Interviewer: The target is a PadR family transcriptional regulator from Chloroflexota: MKQDASRPGRESPEGRNSQSQMGQMRKGTTTLAILYLLADLGEPIHGYRIIRELEARSQGIFEFKEGLIYPRLHQMEQEGLLKSRWEGKHGTRRRKLYTITDKGRRQLEAELRQWEAFRQGMSLLLGLENAPS

The starting binder is a nanobody, numbered sequentially along its chain: QWQLVESGGGLVQAGGSLRLSCTASGFIFSIYRMGWYRQTAGNEREWVAFIRMSGNTYYADSVKGRFTISRDNAKNTVYLQMNSLKPEDTAVYYCAASDRARPGELHWGQGTPVTVSS

A model of the two together, with the target as the first chain:
């Protein structure tokens, strides 16, 4: 808790070399990220590959644990945002391939609008330079 | 009302350049993949270039190194920079948007004609 506020002239002493901090995505944005990924790729993809793509695209800033992502994928499928089919046969392990649905695309549009509003609001509150409004 | 409006076509001599633009309205441009196709008389439309929402680009072999696709999400616009033009590039060029949630479904513009004279 006790924060040393007196730092050298480099204005962000608390930010010194700590940008590699891994963290969980906020609850409301995991669905957005999954929907965006599936829409961008445009092809069926395994849950394992979803996790790897999300980690790669976030450059490791976010951690996407299987124990959180697979239940989320299941819930999104139950809500009709995704659909899946099994792939594999002949005694091999079967894995689900996921695809975004029309309902999922509509949700993506809604989530993106909400995210952009949130991002802009937080930038103003935090005194960060906002792109021209 | 989805609209895609192409512009920038015209007559140009071989070896010259043109920049095509396609401005979109009526949908959230930034969550669609965009592409350029072209069509000559009596033939089916031919894929030319494609750009993902993420910015990754893909080109038909016949235009690699000469054409560049790009997008500006703030302006709802996709571009096709065409350099080193050849007479065989003569065609009507179409902008297209794809959501891939439905296989094979594309939204098309009206097209902009490009003529490359020798």
């Amino acid at each position: 808790m006790k924060q040393d506020a007196s730092r050298p002239g480099r204005e962000s002493p608390e930010g010194r070399n700590s940008q590699s901090q891994m963290g969980q995505m906020r609850k409301g944005t995991t669905t957005l990220a999954i929907l965006y990924l599936l829409a961008d790729l445009g092809e069926p993809i395994h849950g394992y590959r979803i996790i790897r793509e999300l980690e790669a695209r976030s450059q490791g800033i976010f951690e996407f644990k299987e124990g959180l992502i697979y239940p989320r994928l299941h819930q999104m499928e139950q809500e009709g945002l995704l659909k899946s089919r099994w792939e594999g046969k002949h005694g091999t392990r079967r894995r689900k391939l996921y695809t975004i649905t029309d309902k999922g695309r509509r949700q993506l549009e809604a989530e993106l609008r909400q995210w952009e509003a949130f991002r802009q609001g937080m930038s103003l509150l935090l005194g960060l330079e906002n792109a021209p409004s | 009302q989805w609209q895609l409006v192409e512009s920038g076509g015209g007559l140009v001599q071989a070896g010259g350049s043109l920049r095509l633009s396609c401005t979109a309205s009526g949908f959230i441009f930034s969550i669609y993949r965009m592409g350029w196709y072209r069509q000559t008389a009596g033939n089916e439309r031919e894929w030319v270039a494609f750009i993902r929402m993420s910015g990754n680009t893909y080109y038909a072999d016949s235009v690699k190194g000469r054409f560049t696709i790009s997008r500006d999400n703030a302006k709802n616009t996709v571009y096709l920079q065409m350099n080193s033009l050849k007479p065989e590039d003569t065609a009507v060029y179409y902008c297209a948007a794809s959501d891939r949630a439905r296989p094979g479904e594309l939204h098309w513009g009206q097209g902009t004609p490009v003529t490359v004279s020798s």

How does it sit on the target?

Designer: It has no reliably predicted placement. Every structure and every effect on binding here comes from computation, not experiment. Each trial mutates the template, meaning the best design so far.

Interviewer: How should Ser30→Asp, in CDR1, rank against the starting design?

Designer: Below it in predicted binding. Neither version has a dependable pose, so contacts cannot explain why.

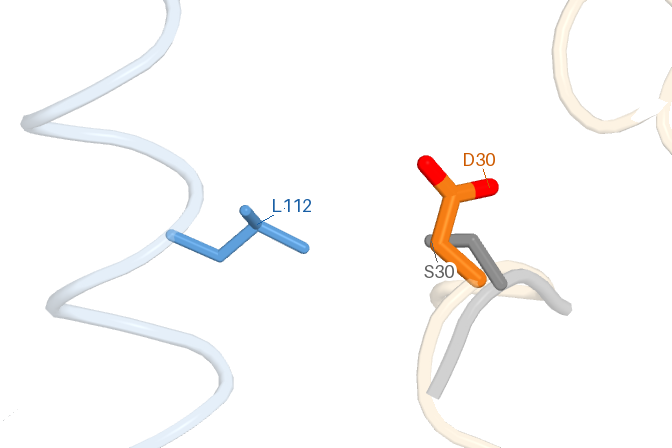
Ser30→Asp, with the old side chain in gray, the new in orange and target Leu112 in blue. The close-ups each come from a single predicted structure, whose polar contacts are dashed; some don't hold up in repeat predictions, and the text doesn't count them.

Interviewer: Is Arg102→Asn, in CDR3, an improvement or a regression?

Designer: Neither; it is predicted to bind on par. The asparagine only grazes target Asp102, and the template stays.

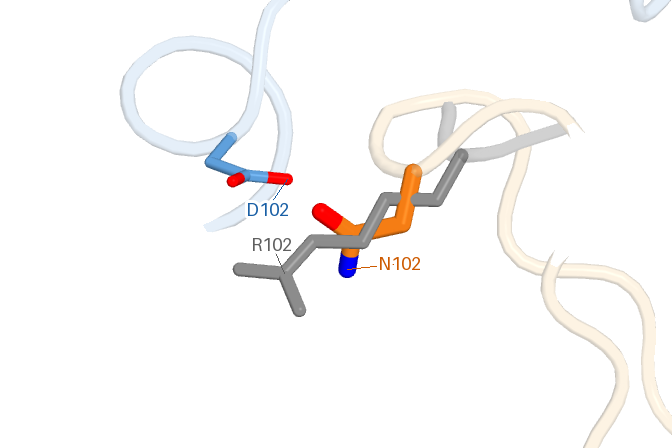
Binder Arg102→Asn with target Asp102.

Interviewer: Would Ile28→Thr, in CDR1, make a stronger or weaker binder?

Designer: Stronger, by prediction, and it becomes the template. A defined pose emerges, with Thr28 resting against target Glu109 and hydrogen-bonding to it. Threonine keeps isoleucine's branching but adds a hydroxyl, which probably suits this acidic helix surface.

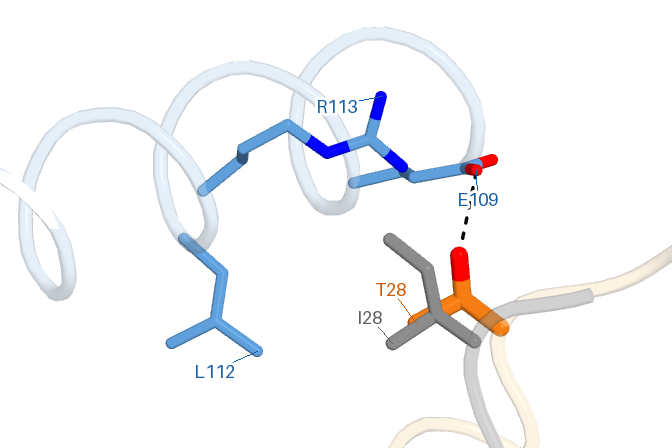
Ile28→Thr with target Glu109, Leu112 and Arg113.

Interviewer: Is Thr28→Tyr/Arg33→Ile/Met53→Lys/Asp99→Trp an improvement?

Designer: No, it is a large predicted step backward, with no reliable pose. Besides Thr28's hydrogen bond, it gives up CDR2 Met53's packing against target Tyr36, Ala39 and Asp40, and CDR3 Asp99's salt bridge to target Arg105. No single mutation can be blamed.

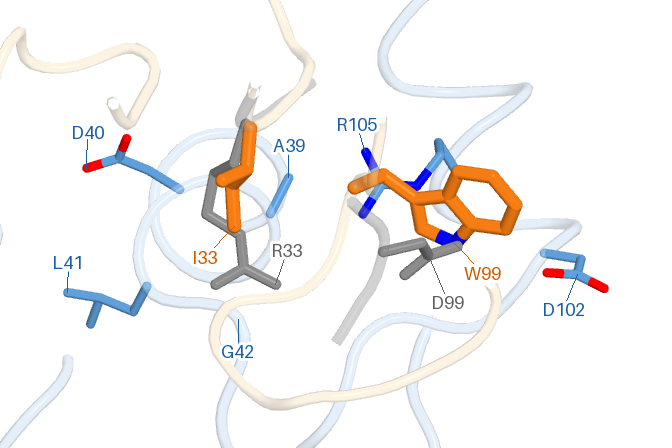
Asp99→Trp and Arg33→Ile, overlaid on the earlier pose, with target Asp40 and Arg105.

Interviewer: I need a binder at least as good as the template. Does Ser30→Arg/Arg33→Asn/Arg52→Asn/Ala101→Tyr clear that bar?

Designer: Yes, it surpasses it in predicted binding, and all four carry forward. Arg30 lies against target Leu112 and forms a salt bridge with Glu116. Asn33 hydrogen-bonds to the target backbone at Ala39 and Asp40, which arginine only brushed. Asn52, in CDR2, removes a positive charge near target Arg57. Tyr101, in CDR3, covers target Gly42, Glu43, Pro44 and Ile100, whereas alanine made little contact. Each could help, but their shares are unresolved.

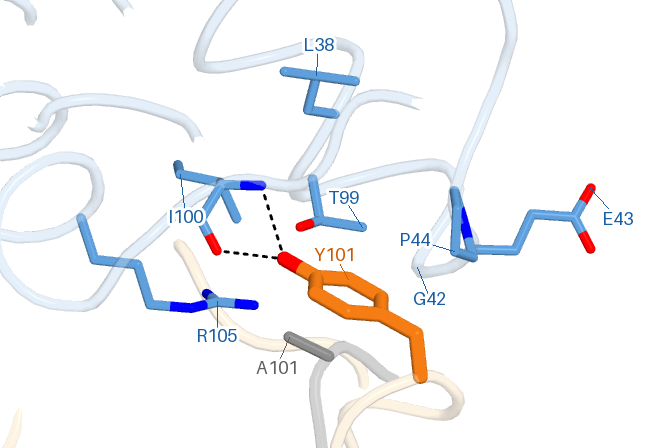
Ala101→Tyr, the old binder overlaid on the new pose, with target Gly42, Glu43, Pro44 and Ile100.

Interviewer: Where does Tyr58→Asn/Ser98→Gly/Glu105→Asp rank?

Designer: Above the template in predicted binding, so it takes over. None of the new residues, in CDR2 and CDR3, steadily touches the target. However, shortening binder Glu105 removes a close approach to the like-charged target Asp102, and binder Asp99 gains contact with target Gly42. Less repulsion or a more flexible CDR3 may contribute.

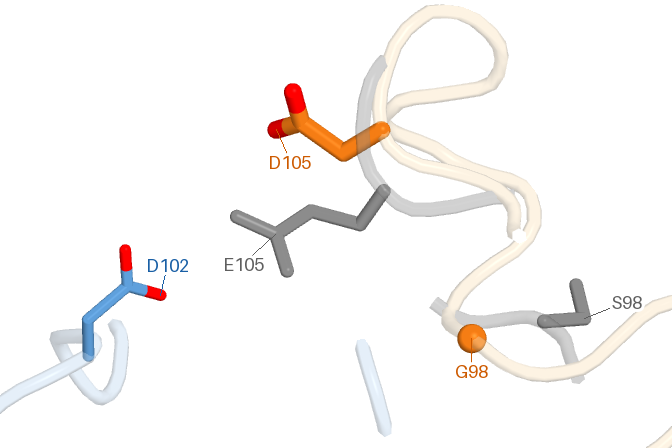
Glu105→Asp and Ser98→Gly with target Asp102.

Interviewer: Is Tyr32→Trp/Ser54→Ile/Asp99→Glu/Tyr101→Trp an improvement or a regression?

Designer: A large predicted regression, leaving the placement uncertain. In the template, Tyr32 leans on target Arg105 and Ser54 hydrogen-bonds to target Asp40. All four replacements are bigger, and isoleucine lacks serine's hydroxyl, so crowding and lost hydrogen bonding are plausible causes.

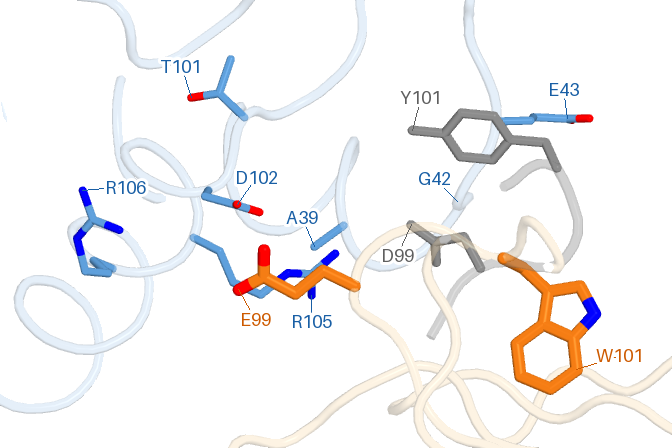
Tyr101→Trp and Asp99→Glu, overlaid on the earlier pose, with target Gly42, Glu43 and Arg105.

Interviewer: Would you call Met53→Lys/Ser54→Asn/Asp99→Pro stronger or weaker?

Designer: Much weaker, as modelled, with no settled pose. Lysine puts a charge where methionine packed, asparagine changes a partner of target Asp40, and proline cannot form the salt bridge to target Arg105. Any of these could matter.

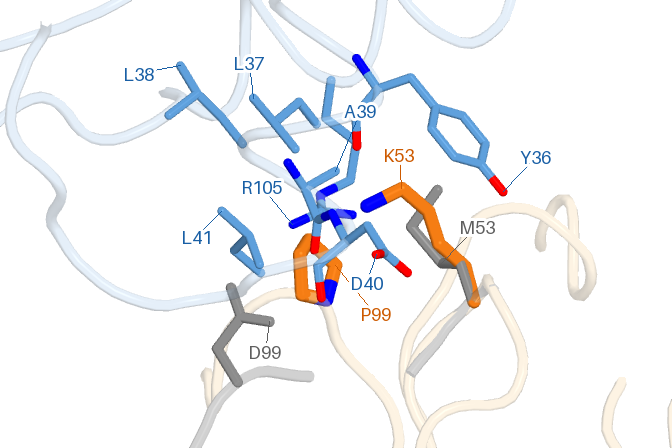
Met53→Lys and Asp99→Pro, overlaid on the earlier pose, with target Tyr36, Asp40 and Arg105.

Interviewer: Does Asn33→Lys improve on the template?

Designer: No, predicted binding drops sharply. The hydrogen bonds to the target backbone at Ala39 and Asp40 give way to one at Leu41, and binder Tyr101 loses contact with target Pro44. Asparagine's short amide apparently fits this helix end better than a long cation, despite the acidic neighborhood.

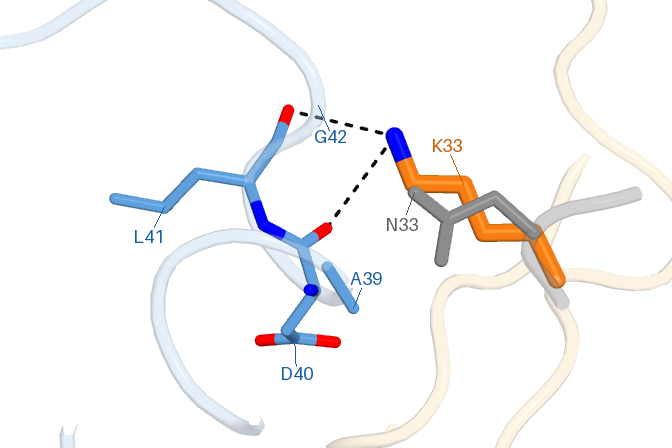
Asn33→Lys with target Ala39, Asp40 and Leu41.

Interviewer: Is Asn52→Arg/Met53→Leu/Tyr101→Leu at least as good as the template?

Designer: No, its predicted binding falls short. Arg52 adds contact with target Leu41, and Leu53 keeps methionine's partners. Leu101 retains target Glu43 but misses Pro44. Aromatic rings often pack well against proline, so that loss may matter, though this trial does not isolate it.

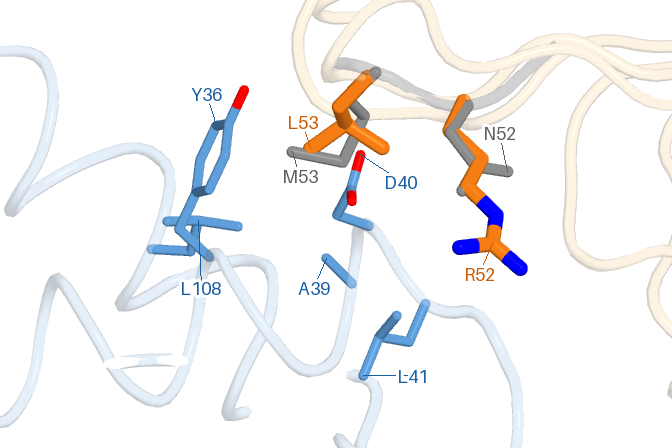
Met53→Leu and Asn52→Arg with target Tyr36, Asp40 and Leu41.

Interviewer: How should Asn33→His/Ser54→Asn/Tyr101→Arg be ranked?

Designer: Far below the template in predicted binding. Arg101 gains a salt bridge to target Glu43, but His33 lacks the bond to target Ala39, and Asn54 switches from target Asp40 to Tyr36. Elsewhere, binder Thr28 loses its hydrogen bond, while Asn52 and Asp99 lose packing. A new charge pair seems unable to offset such widespread disruption.

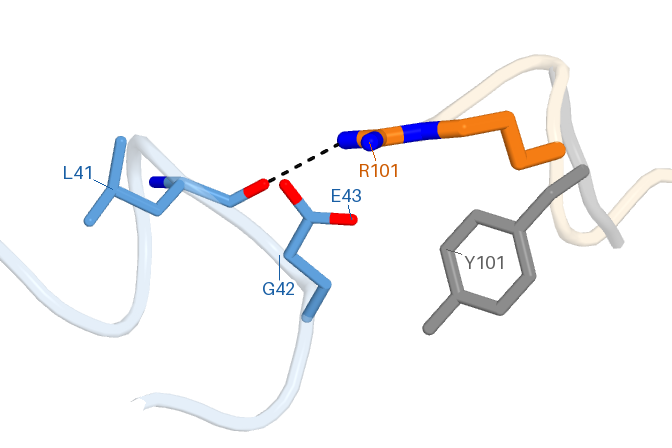
Tyr101→Arg, the old binder overlaid on the new pose, with target Leu41, Gly42 and Glu43.

Interviewer: Is Asn52→Arg alone a gain or a loss?

Designer: Neither; predicted binding is comparable, and Asn52 stays. Arginine adds contact with target Leu41 but approaches the positive target Arg57, effects that may cancel. This suggests that the earlier Asn52→Arg/Met53→Leu/Tyr101→Leu decline involves one or both leucines.

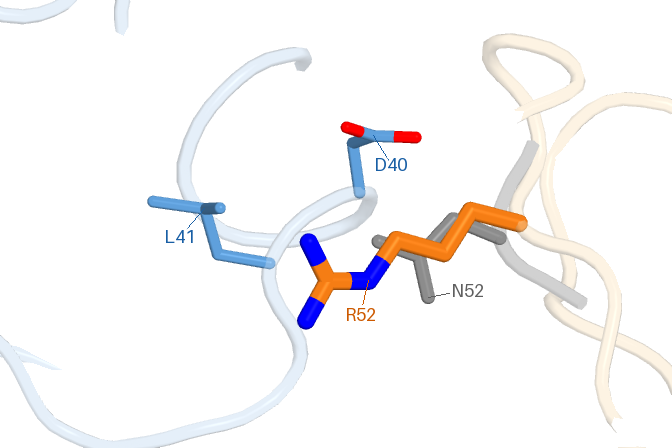
Asn52→Arg with target Asp40 and Leu41.

Interviewer: Would Arg30→Ser/Met53→Ser/Tyr101→Ala/Asp105→Pro bind more strongly or more weakly?

Designer: Far more weakly, the prediction says, and without a dependable placement. Three contacting side chains shrink, probably sacrificing packing and the salt bridge to target Glu116. Proline may also reshape CDR3.

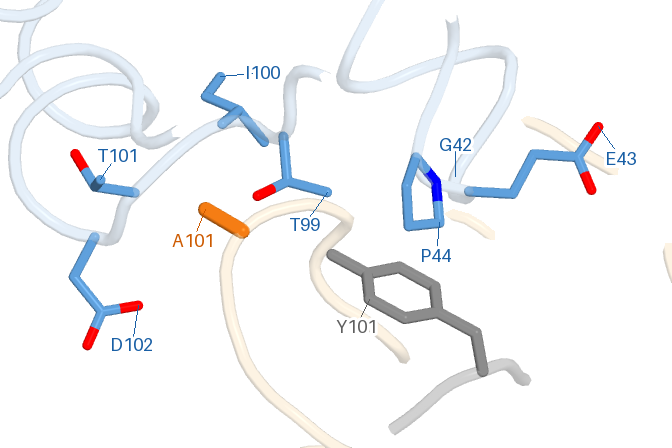
Tyr101→Ala, overlaid on the earlier pose, with target Gly42, Glu43 and Pro44.

Interviewer: Is Thr28→Arg/Asn33→His/Ser54→Tyr/Asp99→His an improvement?

Designer: No, it is a major predicted setback, with no clear pose. Compact residues that bond to target Glu109, Ala39, Asp40 and Arg105 all become bulkier, which likely spoils the polar fit across all three loops.

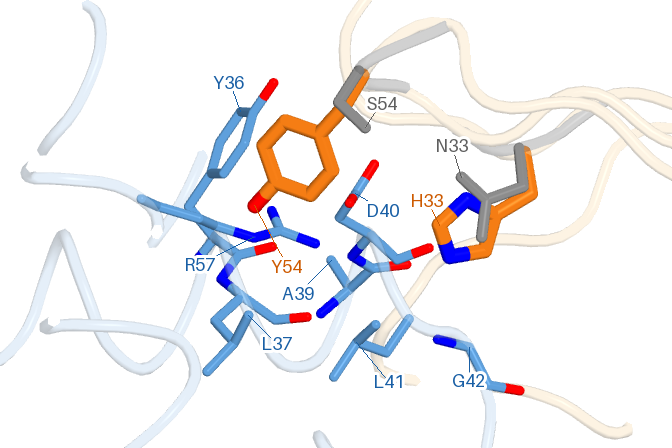
Asn33→His and Ser54→Tyr, overlaid on the earlier pose, with target Tyr36, Ala39 and Asp40.

Interviewer: Does Arg30→Thr/Asn33→Arg/Asn52→Asp/Ser54→Asn at least match the template?

Designer: No, it is expected to fall far short, and its placement is unresolved. Threonine cannot keep the salt bridge to target Glu116, and three partners of target Asp40 change together, with Asp52 possibly repelling it. Their effects cannot be separated.

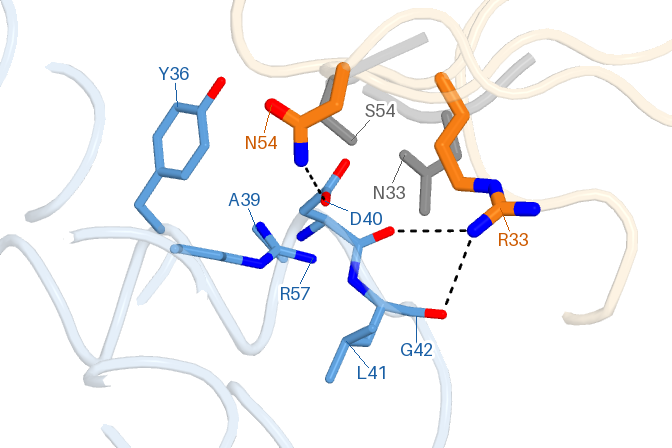
Asn33→Arg and Ser54→Asn with target Tyr36, Ala39 and Asp40.

Interviewer: Where does Met53→Gly rank?

Designer: Far below the template in computed binding. Glycine keeps the backbone hydrogen bond to target Asp40 but loses the packing against Tyr36, Ala39 and Asp40. Binder Ile31 also loses its backbone hydrogen bond to target Arg105. Methionine's nonpolar bulk therefore seems to help seat the neighboring loop too.

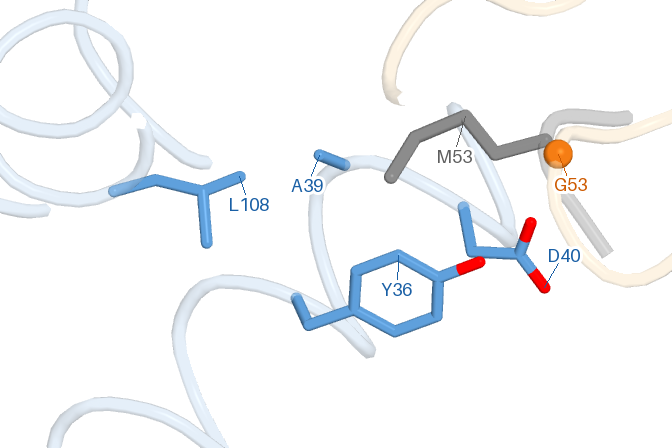
Met53→Gly with target Tyr36, Ala39, Asp40 and Leu108.

Interviewer: Which design is best overall?

Designer: The one carrying Ile28→Thr/Ser30→Arg/Arg33→Asn/Arg52→Asn/Tyr58→Asn/Ser98→Gly/Ala101→Tyr/Glu105→Asp: QWQLVESGGGLVQAGGSLRLSCTASGFTFRIYNMGWYRQTAGNEREWVAFINMSGNTNYADSVKGRFTISRDNAKNTVYLQMNSLKPEDTAVYYCAAGDRYRPGDLHWGQGTPVTVSS

It is predicted to bind far better than the start, with moderate confidence in the interface.

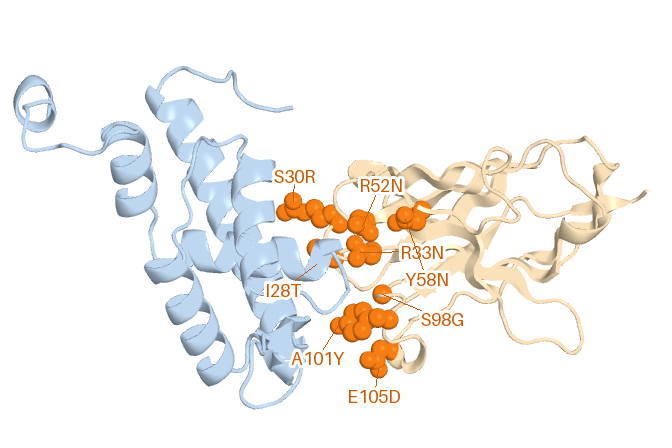
The final complex, with the target in pale blue, the binder in pale orange and side chains that differ from the start as orange spheres.

Interviewer: What does this target want from a binder?

Designer: The predictions favor compact polar residues around target Ala39 and Asp40, namely binder Asn33 and Ser54, beside a substantial nonpolar side chain, Met53. Single mutations support Asn33 and Met53, as well as Thr28, whose hydroxyl suits target Glu109.

Along the helix carrying that glutamate, binder Ile31 and Tyr32 supply packing, while Arg30 and Asp99 complement the charges of target Glu116 and Arg105. Binder Tyr101 lays a ring against target Glu43 and Pro44. Support for these, and for Ser54, rests on modelled contacts and combined mutations.

Binder position 52 accepts asparagine or arginine. The predictions disfavor lysine at 33, stripping away the side chain at 53, and enlarging several short polar contacts at once.